The target is a hemerythrin domain-containing protein from Sinimarinibacterium flocculans, possibly just one domain of it. Its site is a mostly helical surface, rich in charged side chains.

Target sequence: MPADDSKPQDAVDAIDLLMQDHRTVESLFEEFSATDDKRKQRRIAHRICAELHVHAQIEEKILYPEAKAEVDEATGMINEGIVEHEAIKRLVREIPKLSATDEFFEPKLKVLKEFVEHHVKEEESETFPRLRDSGLDLRDVGERLAERKRRLAARAGLD

The starting design is an 88-residue minibinder: GDAELQIVREAVRALLRQFAAAVAAVEHEHEHHGTDPDDDKKKIKAEYDKVNGAFAALKKKFAANPRAQKQLQVGTNEMTSLYEQFLQ

In silico complex, binder last:
């Protein structure tokens, strides 16, 4: 099957896919803040954690290694992102273990949101523009991200 | 040079697609026909070994090209992570 370079507006590139994930998580944080119903809050928090887990996995297994190999000047930004991922992943593991009435449930969601907002801002303002200006084949990377995301999301119950 | 790196990039992408397609096909067959998980694992192991061997051959062929080595290692690691995910 020939490469389909003739319709770039129909192709999902890696950055578009990842920015959509960011919008999904931001919307979920807004939904969390908009309700006092503890059962709904618990469901939303679990979904936020699953979405962040899948998102971090596809970045760490596919995007970040290729970006570091192809775009030397991105290494520092990417390494900082990996460290930020570790802090996020700790909360992603802890929050689903809490009752929604646990005194730390809401504070952990608040801190998670702040960590995610910082990480998203750095990626979208610095890392992603650098990758878009690089020689990375963002459509090919995007296809591989999308397939891995589909597989991970199925395992996490998000599809 | 640049020509070698371009050849390697295309080869890595082709090998990754080959392995991912094999995994997807086995998963599809299991979902729709209830194949034996042990047979599925043997099939993917055989494909993993085949594609890993192709990566190894490319690493040997392009041993003097450090940028090609980086790409081949990144590709190998990505394939291995997919294989590990399949086994979970």
């Amino acid at each position: 099957m020939p490469a389909d370079d003739s319709k770039p507006q129909d192709a999902v590139d890696a950055i578009d896919l990842l920015m959509q994930d960011h919008r999904t998580v931001e919307s979920l944080f807004e939904e969390f803040s908009a309700t006092d119903d503890k059962r709904k809050q618990r469901r939303i928090a679990h979904r936020i954690c699953a979405e962040l887990h899948v998102h971090a996995q596809i970045e760490e297994k596919i995007l970040y290694p290729e970006a570091k190999a192809e775009v030397d000047e991105a290494t520092g930004m990417i390494n900082e992102g990996i460290v930020e991922h570790e802090a996020i992943k700790r909360l992603v593991r802890e929050i689903p273990k809490l009752s929604a009435t646990d005194e730390f449930f809401e504070p952990k969601l608040k801190v998670l949101k702040e960590f995610v907002e910082h990480h998203v801002k750095e990626e979208e303002s610095e890392t992603f523009p650098r990758l878009r200006d690089s020689g990375l084949d963002l459509r090919d990377v995007g296809e591989r991200l999308a397939e891995r995301k589909r597989r991970l999301a199925a395992r996490a119950g998000l599809d | 040079g640049d020509a070698e790196l371009q050849i390697v990039r295309e080869a890595v992408r082709a090998l990754l697609r080959q392995f991912a397609a094999a995994v997807a096909a086995v998963e599809h067959e299991h979902e729709h026909h209830g194949t034996d998980p042990d047979d599925d694992k043997k099939k993917i192991k055989a494909e993993y070994d085949k594609v890993n061997g192709a990566f190894a051959a490319l690493k040997k062929k392009f041993a003097a090209n450090p940028r090609a080595q980086k790409q081949l290692q990144v590709g190998t690691n990505e394939m291995t992570s997919l294989y590990e995910q399949f086994l979970q």

The binder's first and third helices face target residues in the stretches K61 to E70 and D137 to R155. All structures and outcomes here are computed predictions, and real binding may differ. Each candidate makes one or more swaps in the template, the best design so far, and is compared with it.

## Candidate 1

What does Q71K, in the binder's third helix, do?

It scores far below the template. Binder Q71 hydrogen-bonds to target E70 and rests against it. Lysine would seem to suit that acidic neighbor, yet the complex has no reliable placement, and the contacts do not say why.

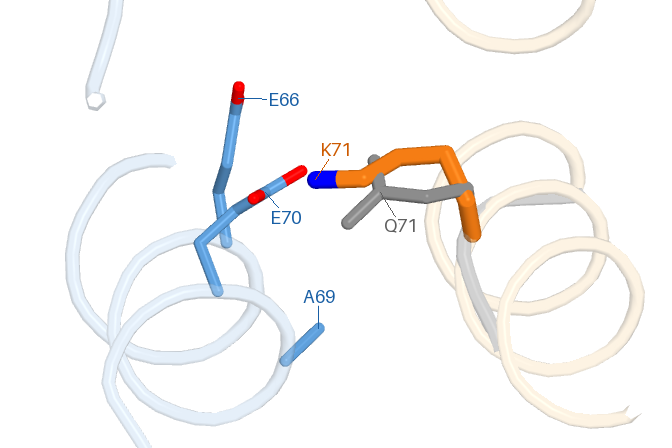
Q71K is laid onto the earlier pose near target E66, A69 and E70, with the old side chain gray, the new one orange and target residues blue. These views use one predicted model apiece and draw its polar contacts as dashes; the text goes by what most predictions agree on, which may be fewer bonds.

## Candidate 2

How does E27W fare in the first helix?

This candidate is far inferior by the score. Binder E27 forms a salt bridge with target R151, which bulky, neutral tryptophan cannot replace. The docking becomes uncertain, perhaps through both lost charge and added size.

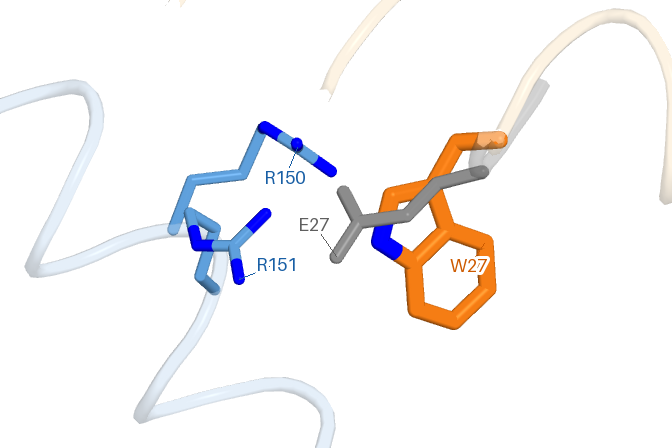
E27W is overlaid on the earlier pose beside target R150 and R151.

## Candidate 3

What follows from Q71N?

The design scores far below the template. Asparagine keeps glutamine's amide but is one carbon shorter, so it may struggle to reach target E70. No dependable pose is available to check this.

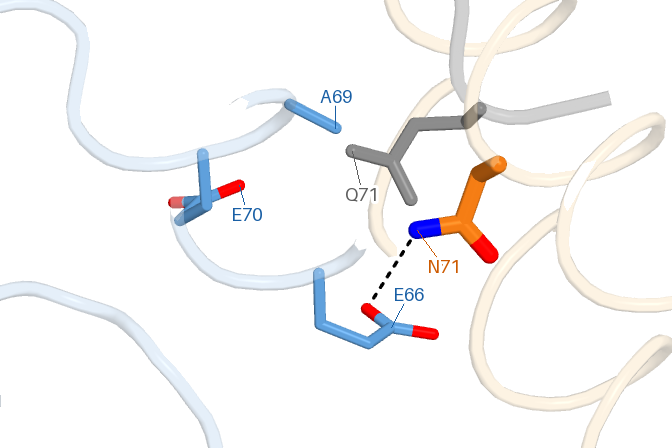
Q71N is shown with target E66, A69 and E70.

## Candidate 4

What happens when A24S and E31K, in the first helix, accompany Q71K?

The combination is far superior by the score and becomes the template. Binder A24 only grazed target E147, whereas serine's hydroxyl hydrogen-bonds to E147 and R151. K71 still rests against target E70 and now forms salt bridges with both E66 and E70. Position 31 has no lasting target contact before or after, while binder K70 gains a hydrogen bond to the backbone of target K68.

Since Q71K alone scores far below the starting design, its effect appears to depend on its companions. No single swap can take the credit.

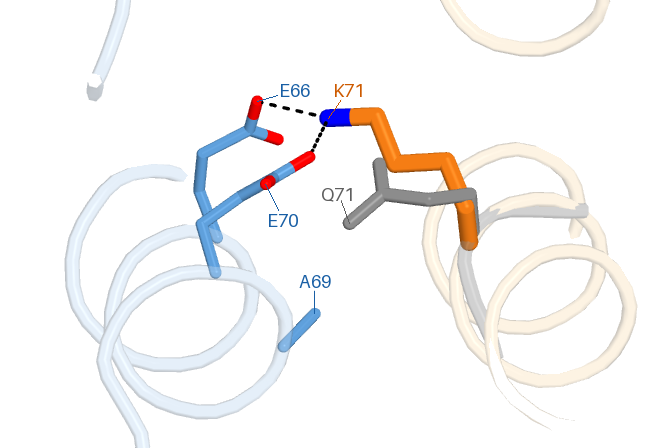
Q71K is shown among target E66, A69 and E70.

## Candidate 5

How do K71Y, Q85Y and F86W work together in the third helix?

They score far below the template, with no trustworthy pose. Tyrosine removes the charge that binder K71 offers target E66 and E70. Binder Q85, against target L152 and hydrogen-bonded to R155 through a backbone contact, also grows, as does F86, which only brushes R155. Lost charge or crowding could be responsible.

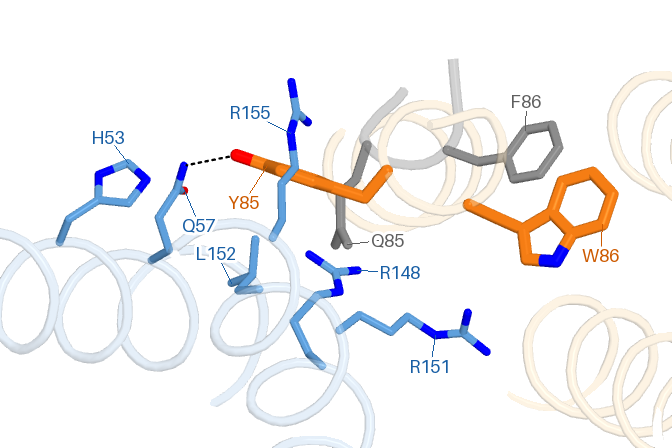
Q85Y and F86W are shown with target residues including R148, R151, L152 and R155.

## Candidate 6

What is the effect of S81T, in the third helix?

By the score, it is far inferior. Binder S81 lies against target K61 and hydrogen-bonds to R148. Threonine keeps the hydroxyl but adds a branching methyl group, and the binder is no longer placed with confidence. There may be little spare room here.

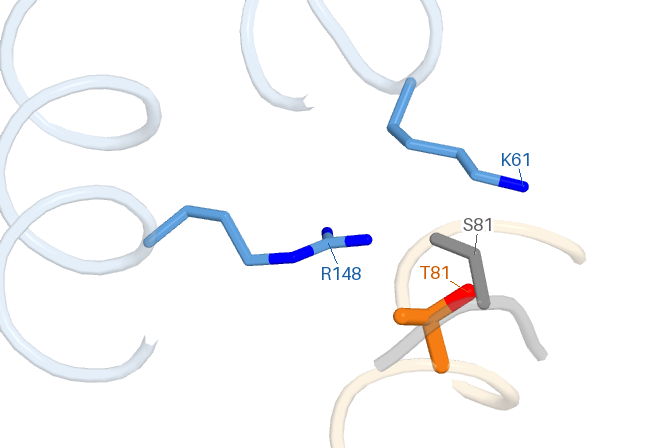
S81T is shown with target K61 and R148.

## Candidate 7

Where does L82G, one position along, leave the design?

It scores above the template and is carried forward. Binder L82 leaned on target R148 and R151, which glycine scarcely reaches. Binder Q85 now rests against R151 and hydrogen-bonds to it, while binder A20 and S24 lose their hydrogen bonds to that arginine. Glycine usually destabilizes helices, but removing the leucine may let R151 settle differently against this one.

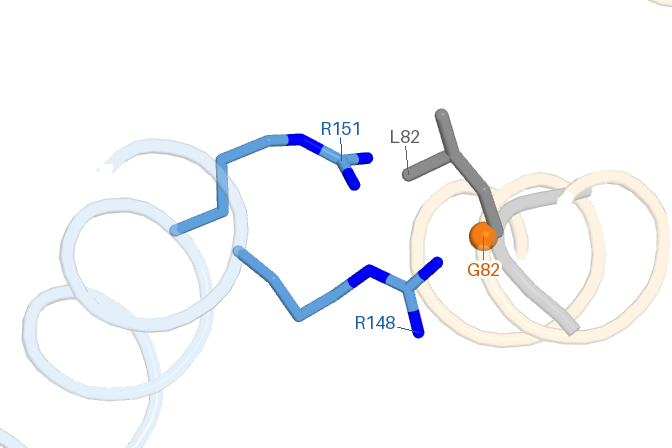
L82G is shown beside target R148 and R151.

## Candidate 8

What comes of E78Q, in the middle of the third helix?

The candidate scores far below the template. Binder E78 nestles against target I62 and R144, with a salt bridge to R144 and a backbone hydrogen bond involving R148. It also lies near the like-charged target E66. Glutamine would ease that repulsion and keep the shape, yet no reliable pose remains, suggesting that the salt bridge matters more.

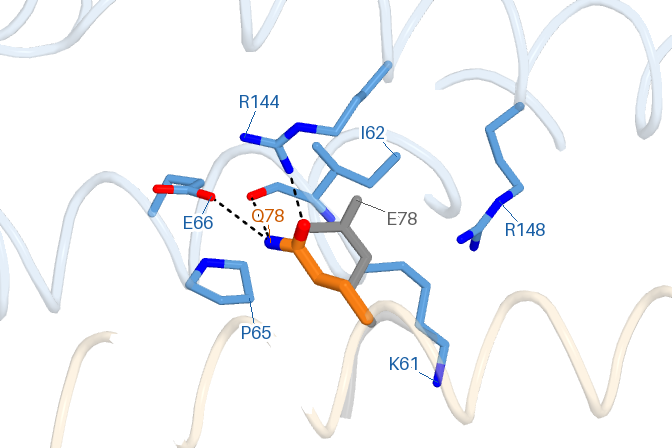
E78Q is shown with target residues including I62, E66, R144 and R148.

## Candidate 9

And what about E78S?

It is far inferior by the score, and its docking is unresolved. Serine lacks both the charge that pairs with target R144 and the length that covers I62. Together with the glutamine result, this points to a need for an acid here.

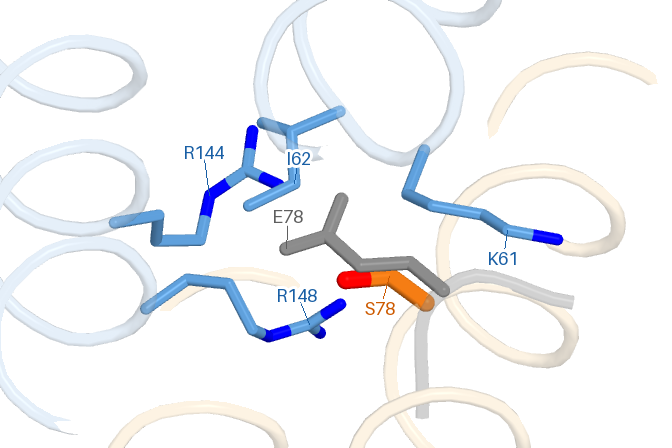
E78S is shown with target K61, I62, R144 and R148.

## Candidate 10

How does the set K71N, S81R and Q88M perform?

It scores far below the template, without a convincing pose. Asparagine gives up binder K71's salt bridges to target E66 and E70. Arginine replaces the small S81 beside target K61 and R148, both also positive. Q88, at the binder's tip, had a backbone hydrogen bond with target R155. The three effects cannot be separated.

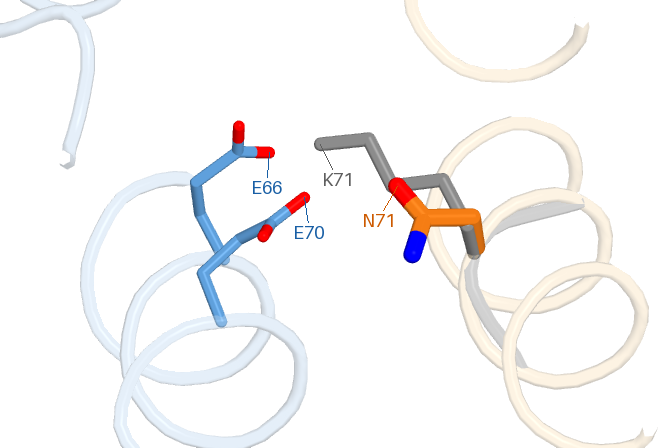
K71N is laid onto the earlier pose near target E66 and E70.

## Candidate 11

What does K70F change in the binder's third helix?

The design becomes far inferior by the score. Phenylalanine still rests on target A69, as lysine did, but cannot hydrogen-bond to the backbone of target K68. Binder S81 also loses touch with target K61. These losses may contribute, though they seem modest for so large a drop.

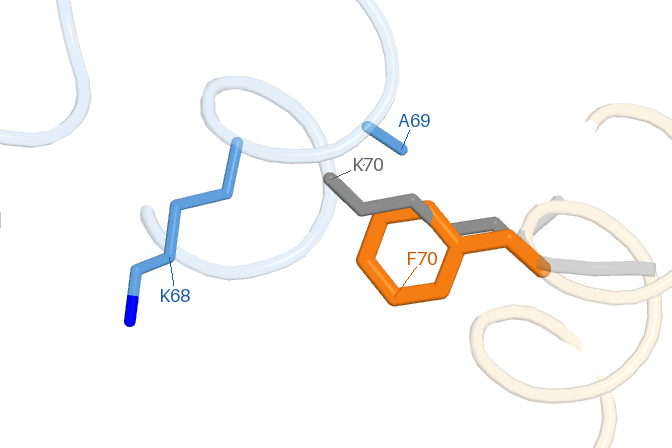
K70F is shown next to target K68 and A69.

## Candidate 12

How does E27Y compare?

It scores below the template. Tyrosine lies against target R151, where glutamate formed a salt bridge. Aromatic rings can pair well with arginine, but both rings tried here lose to glutamate, suggesting that opposite charge serves better.

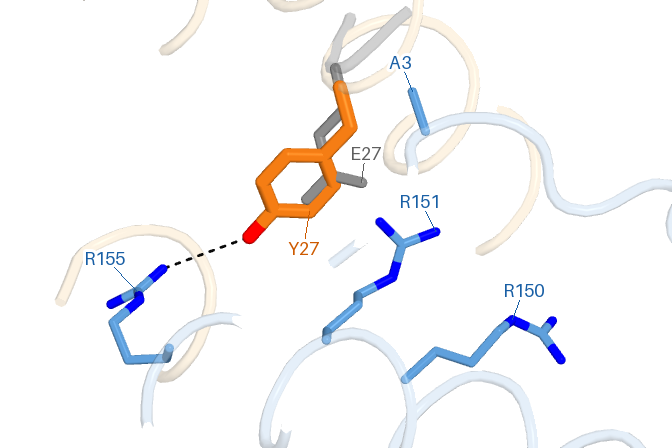
E27Y is shown with target A3, R150, R151 and R155.

## Candidate 13

What results from Q85L, near the end of the third helix?

This candidate is superior by the score and takes over as the template. Leucine gives up glutamine's hydrogen bond to target R151, but keeps the contact with R151 and L152 and now also lies against R155. The backbone hydrogen bond with R155 stays. Binder G82 gains a backbone hydrogen bond with R151, while Q88 loses its own with R155. A hydrophobic side chain plausibly suits the patch made by L152 and the arginines' carbon stems.

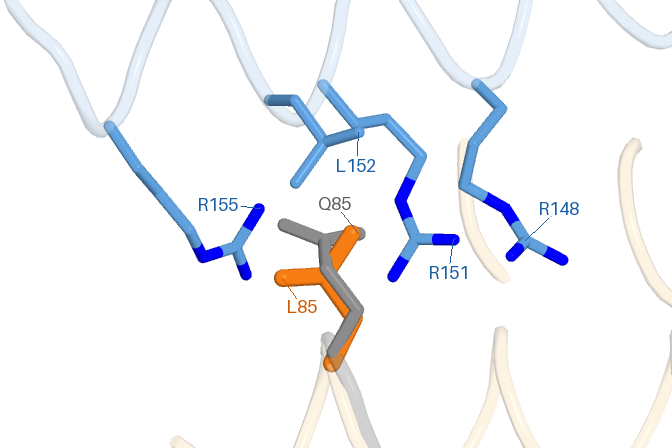
Q85L is shown among target R148, R151, L152 and R155.

## Candidate 14

What do R9A, E27D and G82L do across the two helices?

Together they score far below the template, and the pose becomes unreliable. Alanine removes binder R9's salt bridge with target E70. Aspartate keeps the charge but shortens the reach of E27, which by now pairs with target R150, R151 and R155. Leucine restores bulk where G82 has its backbone bond with R151. Any of these could contribute.

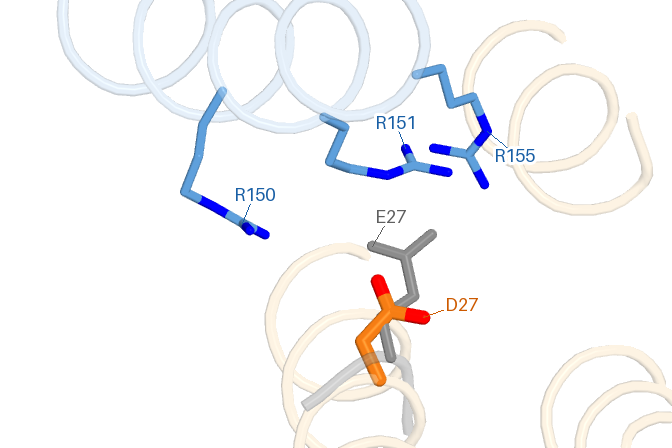
E27D is overlaid on the earlier pose beside target R150, R151 and R155.

## Candidate 15

How do R9N, L16V and S81L fare?

The trio is far inferior by the score, with no settled placement. Asparagine cannot keep binder R9's salt bridge to target E70, and valine offers less reach than L16 toward target R144. Leucine trades S81's hydroxyl, the partner of target R148, for bulk. No one swap is isolated as the cause.

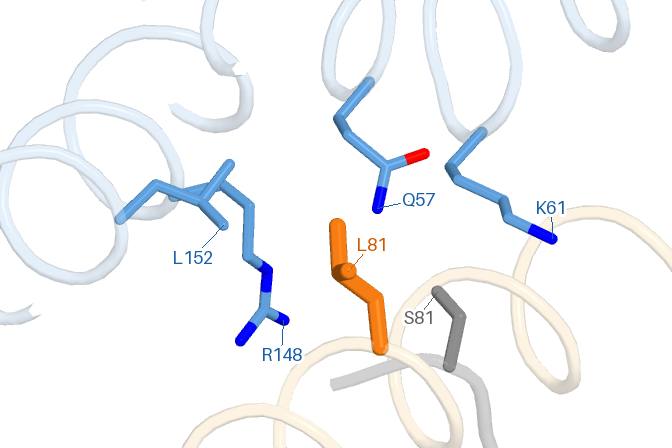
S81L is shown with target Q57, K61, R148 and L152.

## Candidate 16

What happens with V74F, E78F and S81A along the third helix?

The result scores far below the template and cannot be docked with confidence. One ring replaces the compact binder V74 against target P65, another removes E78's charge beside target R144, and alanine drops S81's hydrogen bond to target R148. The outcome fits the other swaps at position 78, though all three may matter.

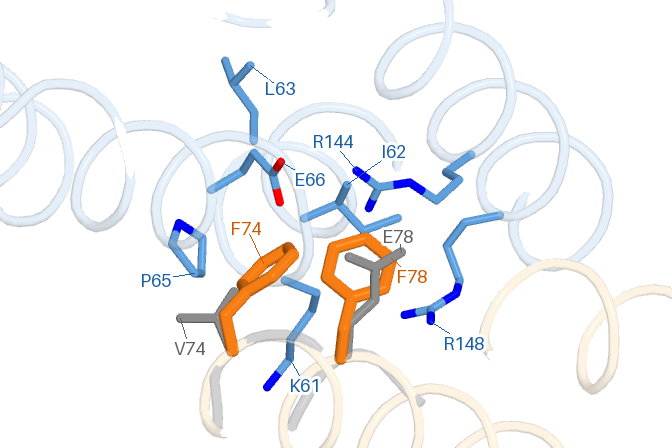
E78F and V74F are laid onto the earlier pose near target residues including I62, P65, R144 and R148.

## What the predictions favor

The best design is candidate 13, carrying A24S, E31K, Q71K, L82G and Q85L. It scores far above the starting design, and its interface is predicted with confidence.

Final sequence: GDAELQIVREAVRALLRQFAAAVSAVEHEHKHHGTDPDDDKKKIKAEYDKVNGAFAALKKKFAANPRAQKKLQVGTNEMTSGYELFLQ

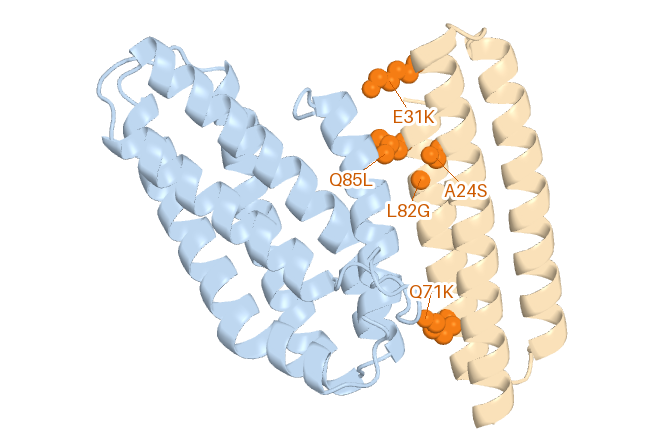
The whole final complex shows the target in pale blue and the binder in pale orange, with side chains that differ from the start as orange spheres.

The predictions favor a binder that mirrors the target's charges. Binder E78 pairs with target R144, and E27 with R150, R151 and R155. Binder R9 and K71 meet target E70, with K71 also reaching E66, although that lysine is favored only alongside A24S and E31K. Binder R13 pairs with target D137 and D140, and R17 with E143, but neither is varied.

Between these charges, size appears to matter. The favored design has serine at 81 for target K61 and R148, glycine at 82 beside R151, and leucine at 85 against R151, L152 and R155. Binder L16, K70 and V74 rest on target R144, A69 and P65, respectively.

On the binder, the predictions argue against neutralizing E78, putting aromatic rings at 27 or 70, shortening 71 to asparagine, and enlarging S81, even to threonine.